# A Minibinder on the Second Repeat of a LysM Domain

## The covered surface

The surface that the binder covers lies in the second half of a LysM peptidoglycan-binding domain-containing protein from Bacillota. It combines one face of a helix with the loops on either side, so it offers acidic side chains, small polar groups, exposed backbone, a few aromatic rings and two arginines. LysM domains are best known for binding the sugar chains of peptidoglycan and chitin.

Target sequence: MYTVKRGDTLSGIAAKYGTSVATLQKLNGIKNANRIYVGQKIKISGSVAVGSTKYVTVRSGDTVSELAEKYGSTISKIKAWNKLNSRYTIYAGEKLRVK

The binder is a 94-residue minibinder of helices and strands.

Starting binder sequence: MEIIDIDGNLKKYLSIIEKLAEEIKEEFNVTELIQAVLRKFGDNKLIKFIFKDKDGNYYLFAIELEDIEIYGMQLYKLTEERAKELIEFARALQ

Here is the predicted structure of the unmutated complex.
């Protein structure tokens, strides 16, 4: 994690750590490269599954706990991505974002 | 009913599994309660029941727990082929 300092730009941070603005935008959910602020925490390295939001077709017997573990995510993320109810209900045959 | 414990702490959860099994028998027209699988996922537990009703239909009921509190439930109707696959998969992990 890098804490943004006065005068930083995403391009400057990317250069400093041998990465790209695009990579930093994806890692941190930054839509506008010019909208970073002093004190903001920036992930510099991490697994971005570049070009791979992952969807699966739910098989009968699947649970969110199992899918979260299999794809290296969390039940909270899977709930949020798919707008699941408070019981984490999923249905066989549905397309579910797991990463 | 065959009970399979995959690193889930069966001593703590056996009474819960037995109580849920009785509730399943009462709520569904169960002719055979085939399997209960207890698994650990991080700090949470998963219990899966596979059973068969009087018409020969296979079902899976899954309960997700934080400690002893249920936070998730799934009910699936299974094909015979899928039920067999899941039963055998759990036995292989034992």
């Amino acid at each position: 994690m890098y804490t943004v300092k006065r005068g930083d730009t995403l391009s400057g941070i990317a250069a400093k750590y041998g990465t790209s603005v695009a990579t930093l935008q994806k890692l941190n959910g930054i839509k506008n490269a010019n909208r970073i602020y002093v004190g903001q925490k920036i992930k510099i390295s991490g697994s971005v599954a570049v070009g791979s939001t992952k969807y699966v077709t739910v098989r009968s017997g699947d649970t969110v706990s199992e899918l979260a573990e299999k794809y290296g995510s969390t039940i909270s993320k899977i709930k949020a991505w798919n707008k699941l109810n408070s019981r984490y209900t999923i249905y066989a045959g549905e397309k579910l974002r797991v990463k | 009913m065959e009970i399979i414990d995959i690193d889930g702490n069966l001593k703590k959860y056996l009474s819960i599994i037995e109580k849920l099994a009785e509730e399943i028998k009462e709520e569904f027209n169960v002719t055979e309660l085939i399997q209960a699988v207890l698994r650990k996922f991080g700090d949470n537990k998963l219990i899966k029941f596979i059973f068969k009703d009087k018409d020969g239909n296979y079902y899976l009921f899954a309960i997700e727990l934080e400690d002893i509190e249920i936070y998730g439930m799934q009910l699936y109707k299974l094909t015979e082929e899928r039920a067999k696959e899941l039963i055998e998969f759990a036995r292989a992990l034992q």

On the target, Ser65, Glu66 and Glu69 belong to the helix, Arg59 to Thr63 form the loop before it, and Arg87 to Ala92 form a later loop. In the starting model, the binder's strands 2 to 4 face the helix, strand 5 runs along the later loop, and helix 2 sits near Arg59. The structures and every effect on binding come from a structure prediction model's assessment of the interface; none has been measured. Each trial alters the parent sequence, meaning the best design so far.

## The helix face around Ser65

Trial 1 makes the replacement E64L in strand 4, and the modelled interaction gets weaker. In the parent sequence, the side chain of Glu64 hydrogen-bonds to both the backbone and the side chain of the target's Ser65. The model does not place the variant reliably, so its new contacts cannot be read. A likely reason is that leucine, being nonpolar, cannot replace those hydrogen bonds. Glu64 stays.

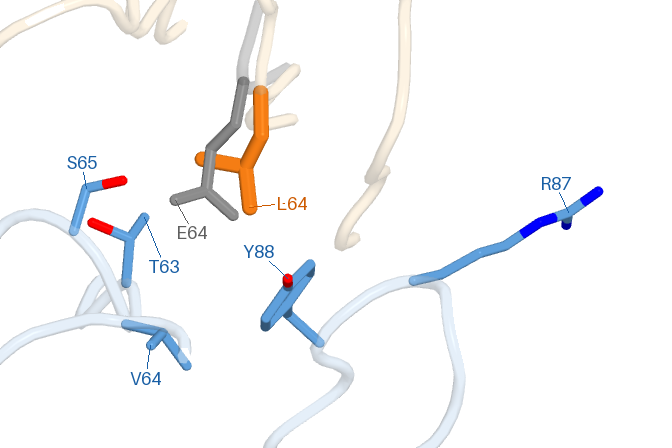
Close-up of E64L, with the old side chain gray, the new one orange and target residues blue, including Ser65, Thr63 and Tyr88. In every panel, a dashed line is a polar contact in that particular model; only those that persist from model to model count as bonds in the text.

Trial 2 combines F28Y in helix 1 with F41Y in strand 2, and the pair is favored by the calculation. Residue 28 has no steady contact with the target before or after. Residue 41 lies against Ser65, Glu66 and Glu69 in both versions. Tyrosine keeps the aromatic ring and adds a hydroxyl, which probably suits such polar neighbors, though the trial does not separate the two changes. Elsewhere, the binder's Glu64 gains contact with Thr63, while its Tyr71 loses a hydrogen bond to Ser65. Both tyrosines enter the parent sequence.

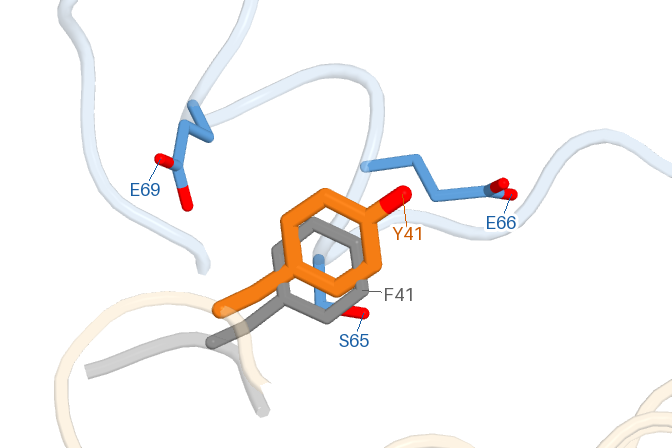
Close-up of F41Y beside the target's Ser65, Glu66 and Glu69.

## The loop from Ser60 to Asp62

Trial 3 tests K77N, near the end of strand 5, and the calculation disfavors it strongly. Lys77 makes only marginal contact with the target's Ser60, and the variant has no dependable placement. The contacts do not explain so large a loss. Lys77 remains.

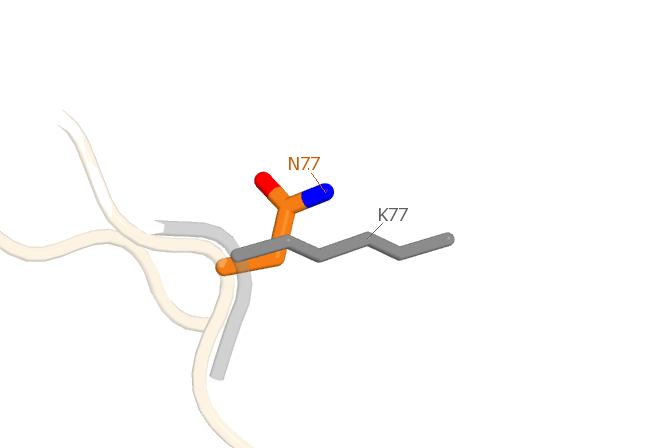
Close-up of K77N, where no target residue is close enough to be drawn.

Trial 4 joins Y41R to L78K, and the modelled interaction gets much weaker. Tyr41 rests on Ser65, Glu66 and Glu69, while Leu78, in the loop after strand 5, covers Ser60. Arginine might be expected to pair with the two glutamates, yet the model settles on no reliable arrangement. One possible reason is that charge does not make up for the lost aromatic and nonpolar surfaces, but the two effects cannot be told apart. Neither replacement is kept.

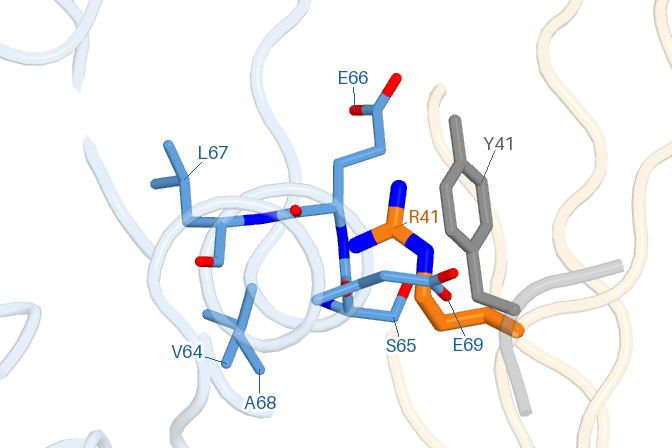
Close-up of Y41R, laid onto the earlier design's pose, near the target's Ser65, Glu66 and Glu69.

Trial 5 pairs Y76D in strand 5 with E85Q in helix 2, a combination strongly disfavored by the calculation. Tyr76 lies over Ser60, Gly61, Asp62 and Ala92, and its side chain hydrogen-bonds to the backbone of Asp62. Glu85 forms a salt bridge with the target's Arg59. Aspartate has no ring and would bring negative charge close to Asp62, while glutamine cannot form the salt bridge; either may contribute. The variant's own contacts are too uncertain to use, and the parent sequence is unchanged.

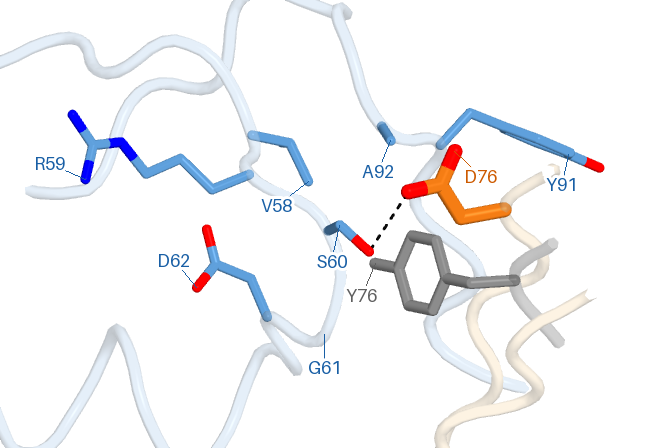
Close-up of Y76D near the target's Ser60, Gly61, Asp62 and Ala92.

## Between Tyr88 and Arg59

Trial 6 brings together Y71W in strand 5 and R82S in helix 2, and the modelled interaction becomes far weaker. Tyr71 packs against the target's Ile75 and Tyr88. Arg82 lies along Arg59 despite their like charges, and its side chain hydrogen-bonds to the backbone of Ser60. Tryptophan may be too bulky for its site and serine too short to reach Ser60, but with no trustworthy pose the loss cannot be assigned to either. Tyr71 and Arg82 stay.

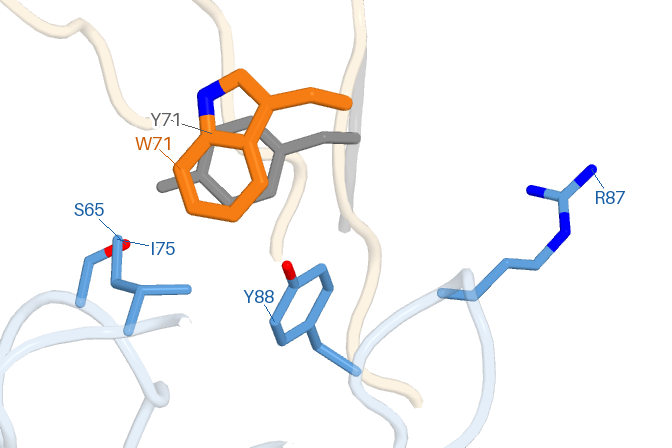
Close-up of Y71W near the target's Ile75, Tyr88, Ser65 and Arg87.

Trial 7 changes Arg82 alone, as R82E, and is disfavored by a wide margin. On charge alone glutamate looks reasonable, since it would remove the like-charge contact with Arg59. It would also remove the arginine that hydrogen-bonds to the backbone of Ser60, and this probably matters more. The model gives no clear position for the new side chain, and arginine is retained.

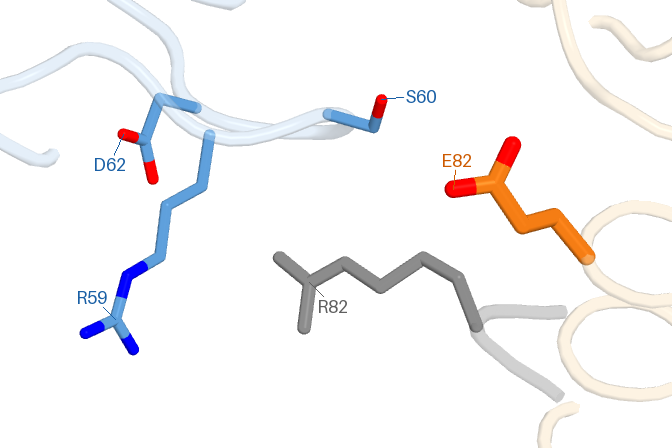
Close-up of R82E near the target's Arg59, Ser60 and Asp62.

## Along the loop from Arg87 to Ile90

Trial 8 introduces Q74N in strand 5, and the calculation favors it. Gln74 hydrogen-bonds to the backbone of Tyr88 and Ile90 and touches Thr89; the shorter Asn74 keeps only the bond to Ile90. Nearby, however, the backbone of Met73 gains hydrogen bonds to the backbone of Arg87 and to Thr89, and Tyr76 reaches Tyr91. The smaller side chain may let the strand sit closer to this loop. Asn74 is carried forward.

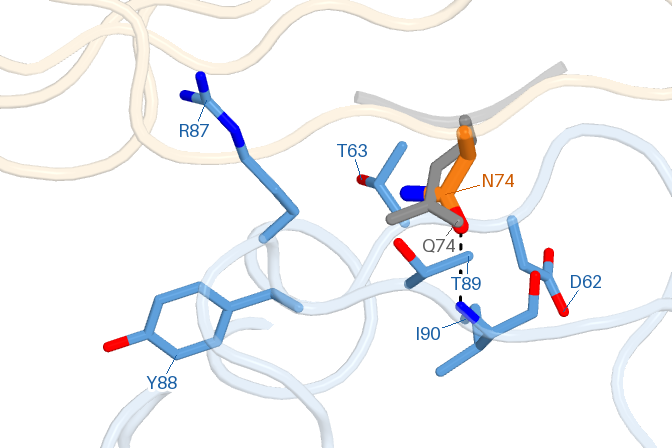
Close-up of Q74N near the target's Tyr88, Thr89 and Ile90.

Trial 9 returns to the helix face with Y41R plus E64W, and the modelled interaction weakens greatly. Tyr41 still covers Ser65, Glu66 and Glu69, and Glu64 now touches Thr63 as well as hydrogen-bonding to Ser65. Tryptophan is large and cannot take over both of glutamate's hydrogen bonds, which may be part of the cause, but arginine at 41 changes at the same time. No reliable pose separates them, and both positions keep their parent residues.

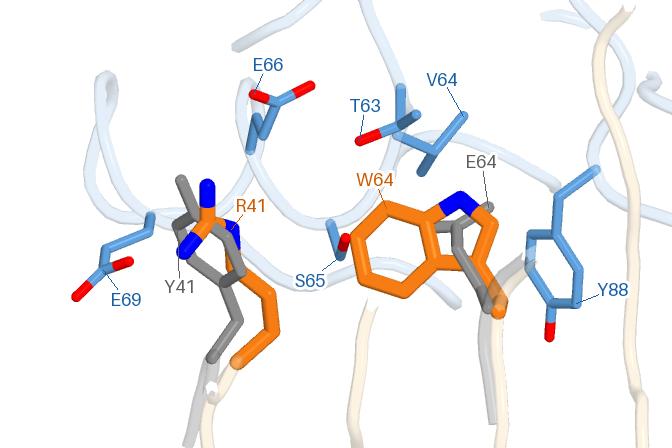
Close-up of Y41R and E64W, laid onto the earlier design's pose, near the target's Thr63, Ser65, Glu66 and Glu69.

Trial 10 replaces a single residue, Y71F, and the modelled interaction gets stronger. Both rings pack against Ile75 and Tyr88. In the parent sequence the tyrosine hydroxyl has no hydrogen bond to the target, so phenylalanine probably suits this largely nonpolar contact better. Phe71 joins the parent sequence.

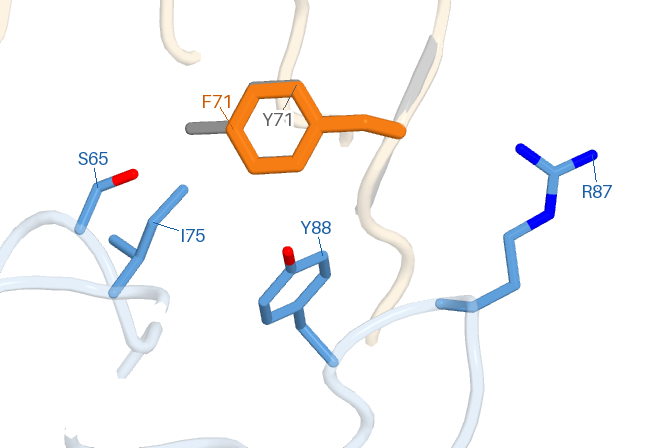
Close-up of Y71F near the target's Ile75 and Tyr88.

Trial 11 combines N44L in strand 3 with M73D in strand 5, and the calculation disfavors the pair heavily. Leu44 makes only slight contact with Ser65 and Ile75, little more than Asn44 does with Ile75. Asp73 gains a salt bridge with the target's Arg87 and keeps the backbone pairing there, but the backbone bond to Thr89 disappears, as does one from Ile70 to Arg87. The new charge pair apparently does not offset these losses. Asn44 and Met73 remain.

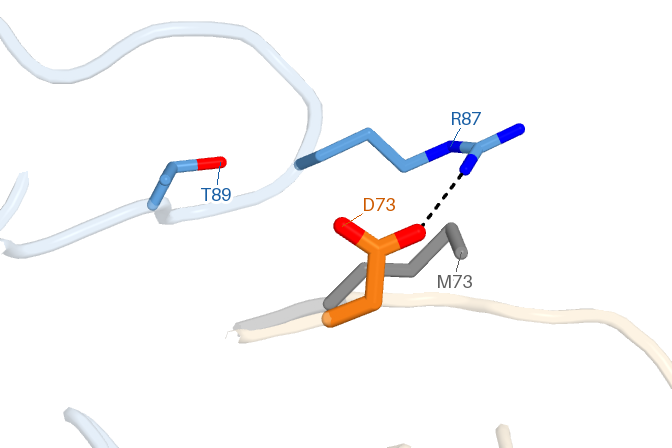
Close-up of M73D near the target's Arg87 and Thr89.

Trial 12 sets E64T against the parent sequence, and the result is a much weaker modelled interaction. Glu64 holds the backbone and side chain of Ser65 and touches Thr63. Threonine is polar but shorter and uncharged, so it probably cannot reach the same partners, although its pose is too uncertain to confirm this. Glutamate stays.

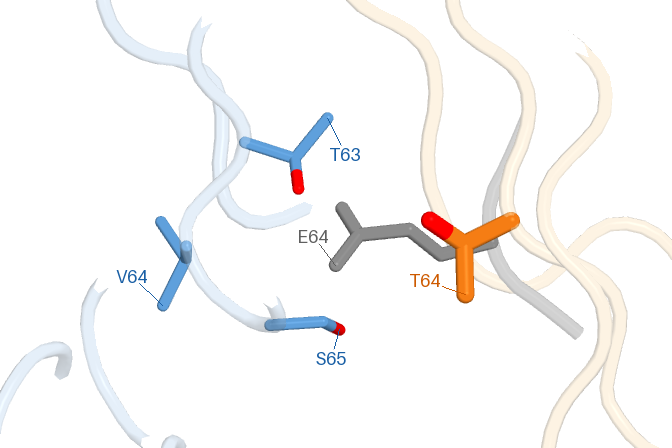
Close-up of E64T near the target's Thr63, Val64 and Ser65.

## From Thr63 and Arg59 to Arg87

Trial 13 couples L46F in strand 3 with R82I in helix 2, and is strongly disfavored by the calculation. Leu46 packs on Thr63 and Glu66, while Arg82 now hydrogen-bonds to both the backbone and the side chain of Ser60. Isoleucine cannot form those bonds, a probable contributor, but the part played by phenylalanine is unknown. The variant is not placed with confidence, and neither change is adopted.

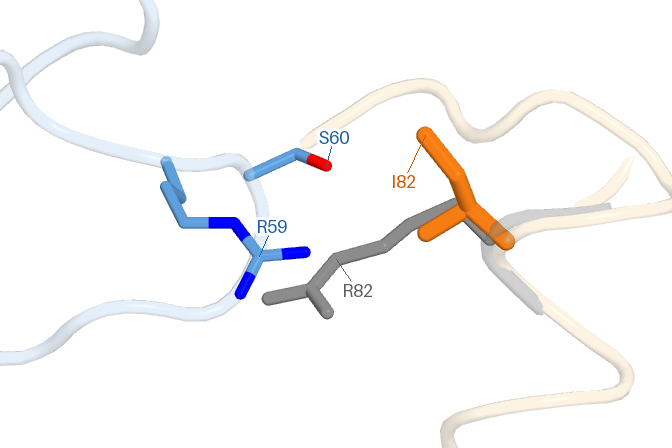
Close-up of R82I, laid onto the earlier design's pose, near the target's Arg59 and Ser60.

Trial 14 places G72R beside M73E in strand 5, and the modelled interaction becomes far weaker. Arg72 gains a hydrogen bond to Ser65 and lies on Arg87 and Tyr88. Glu73, in contrast, hardly meets Arg87 or Thr89, and the backbone bonds of residue 73 are gone. Glu64 loses its bond to the backbone of Ser65, Ile70 its bond to Arg87, and Phe71 its contact with Tyr88. A bulky positive residue next to the target's Arg87 may disturb the strand. Gly72 and Met73 stay.

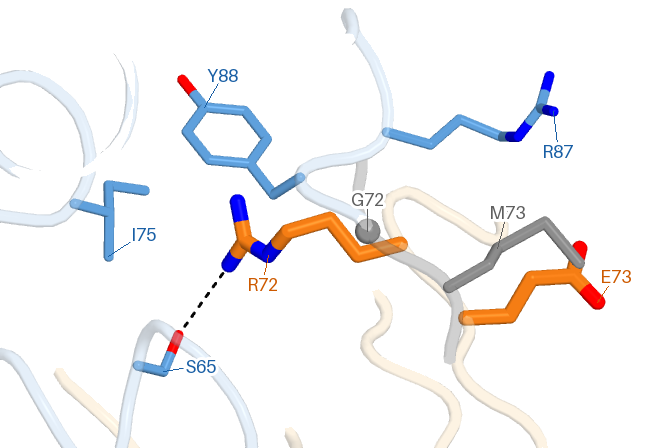
Close-up of G72R and M73E near the target's Ser65, Arg87 and Tyr88.

Trial 15 unites F71Y with N74H, and the calculation disfavors them by a large margin. Tyr71 keeps its packing and regains a hydrogen bond to Ser65, while His74 swaps its bond to the backbone of Ile90 for contact with Thr63 and Thr89. Met73 loses its backbone bonds to Arg87 and Thr89, and Tyr76 its contact with Asp62. The larger histidine may push the strand away, but the trial does not isolate it. Phe71 and Asn74 are retained.

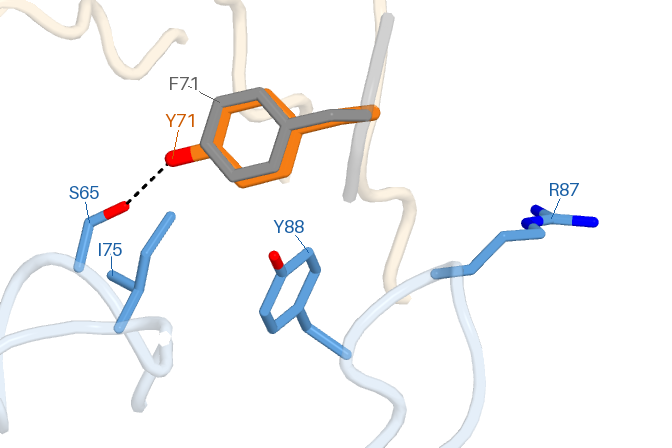
Close-up of F71Y near the target's Ser65, Ile75 and Tyr88.

## Tyr91, Asp62 and the Arg87 edge

Trial 16 examines Y76H alone, and the modelled interaction is sharply weakened. Tyr76 spans Ser60, Gly61, Asp62, Tyr91 and Ala92 and hydrogen-bonds to the backbone of Asp62. Histidine is aromatic too, but smaller, and probably covers less of this surface. Its contacts cannot be read reliably, and tyrosine remains.

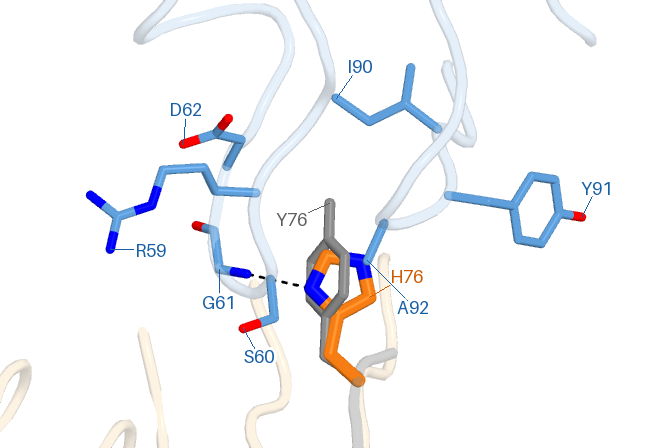
Close-up of Y76H near the target's Ser60, Asp62, Tyr91 and Ala92.

Trial 17 combines L46V with M73E, and the pair is favored by the calculation. Val46 only grazes Thr63 and Ser65, giving up leucine's packing on Thr63 and Glu66. Glu73 keeps both backbone hydrogen bonds of Met73 and adds a salt bridge with the target's Arg87, a natural match of opposite charges. The backbone of Gly42 also gains a bond to Glu69, and Asn44 one to Ser65. The salt bridge is a plausible source of the gain, though valine's share is unresolved. Both replacements are carried forward.

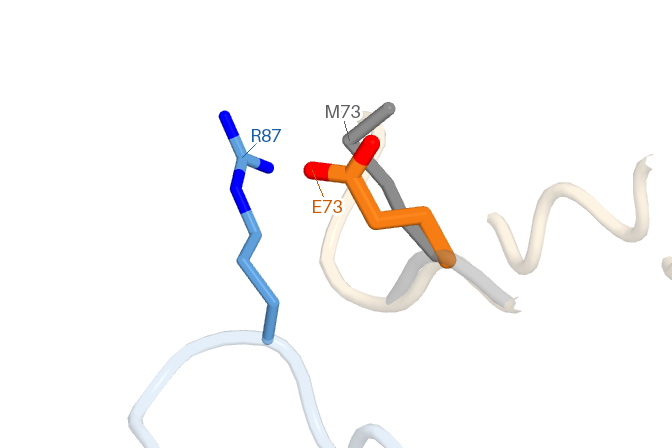
Close-up of M73E near the target's Arg87.

## The complete design

The best design overall is the product of trial 17. It differs from the start by F28Y, F41Y, L46V, Y71F, M73E and Q74N, and is favored over it by a large margin in the calculation.

Final binder sequence: MEIIDIDGNLKKYLSIIEKLAEEIKEEYNVTELIQAVLRKYGDNKVIKFIFKDKDGNYYLFAIELEDIEIFGENLYKLTEERAKELIEFARALQ

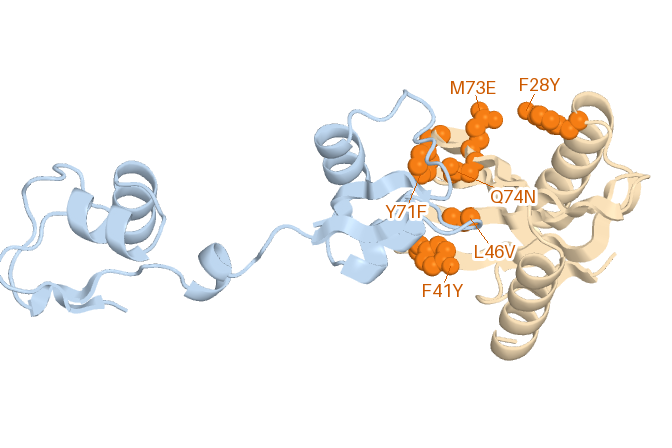
The whole final complex, with the target pale blue, the binder pale orange and the side chains that differ from the start shown as orange spheres.

## What this surface asks of a binder

The predictions favor a polar, precisely fitted strand surface with aromatic rings at a few points. Position 64 calls for glutamate to hold Ser65: leucine and threonine each fail alone, and tryptophan fails in company. Position 76 calls for tyrosine, whose ring covers the Ser60 to Asp62 loop, and even histidine is a poor substitute. Position 82 calls for arginine to reach Ser60; glutamate fails alone, serine and isoleucine only in pairs.

Position 71 favors a flat, nonpolar ring against Ile75 and Tyr88, with phenylalanine preferred to tyrosine in the one trial that isolates them. Position 41 appears to want tyrosine beside Ser65 and the two glutamates, while arginine does poorly in both of its pairings. At position 74, compact asparagine is preferred to glutamine, and histidine is doubtful.

Facing Arg87, an acidic residue at position 73 seems useful only if the strand keeps its backbone bonds: glutamate succeeds with L46V but not with G72R, and aspartate fails alongside N44L. Glu85 is best kept for Arg59, though it is tested only together with Y76D. Lys77 also merits keeping, for reasons the contacts do not reveal. Above all, the predictions advise against trading established hydrogen bonds or ring contacts for a new charge or extra bulk.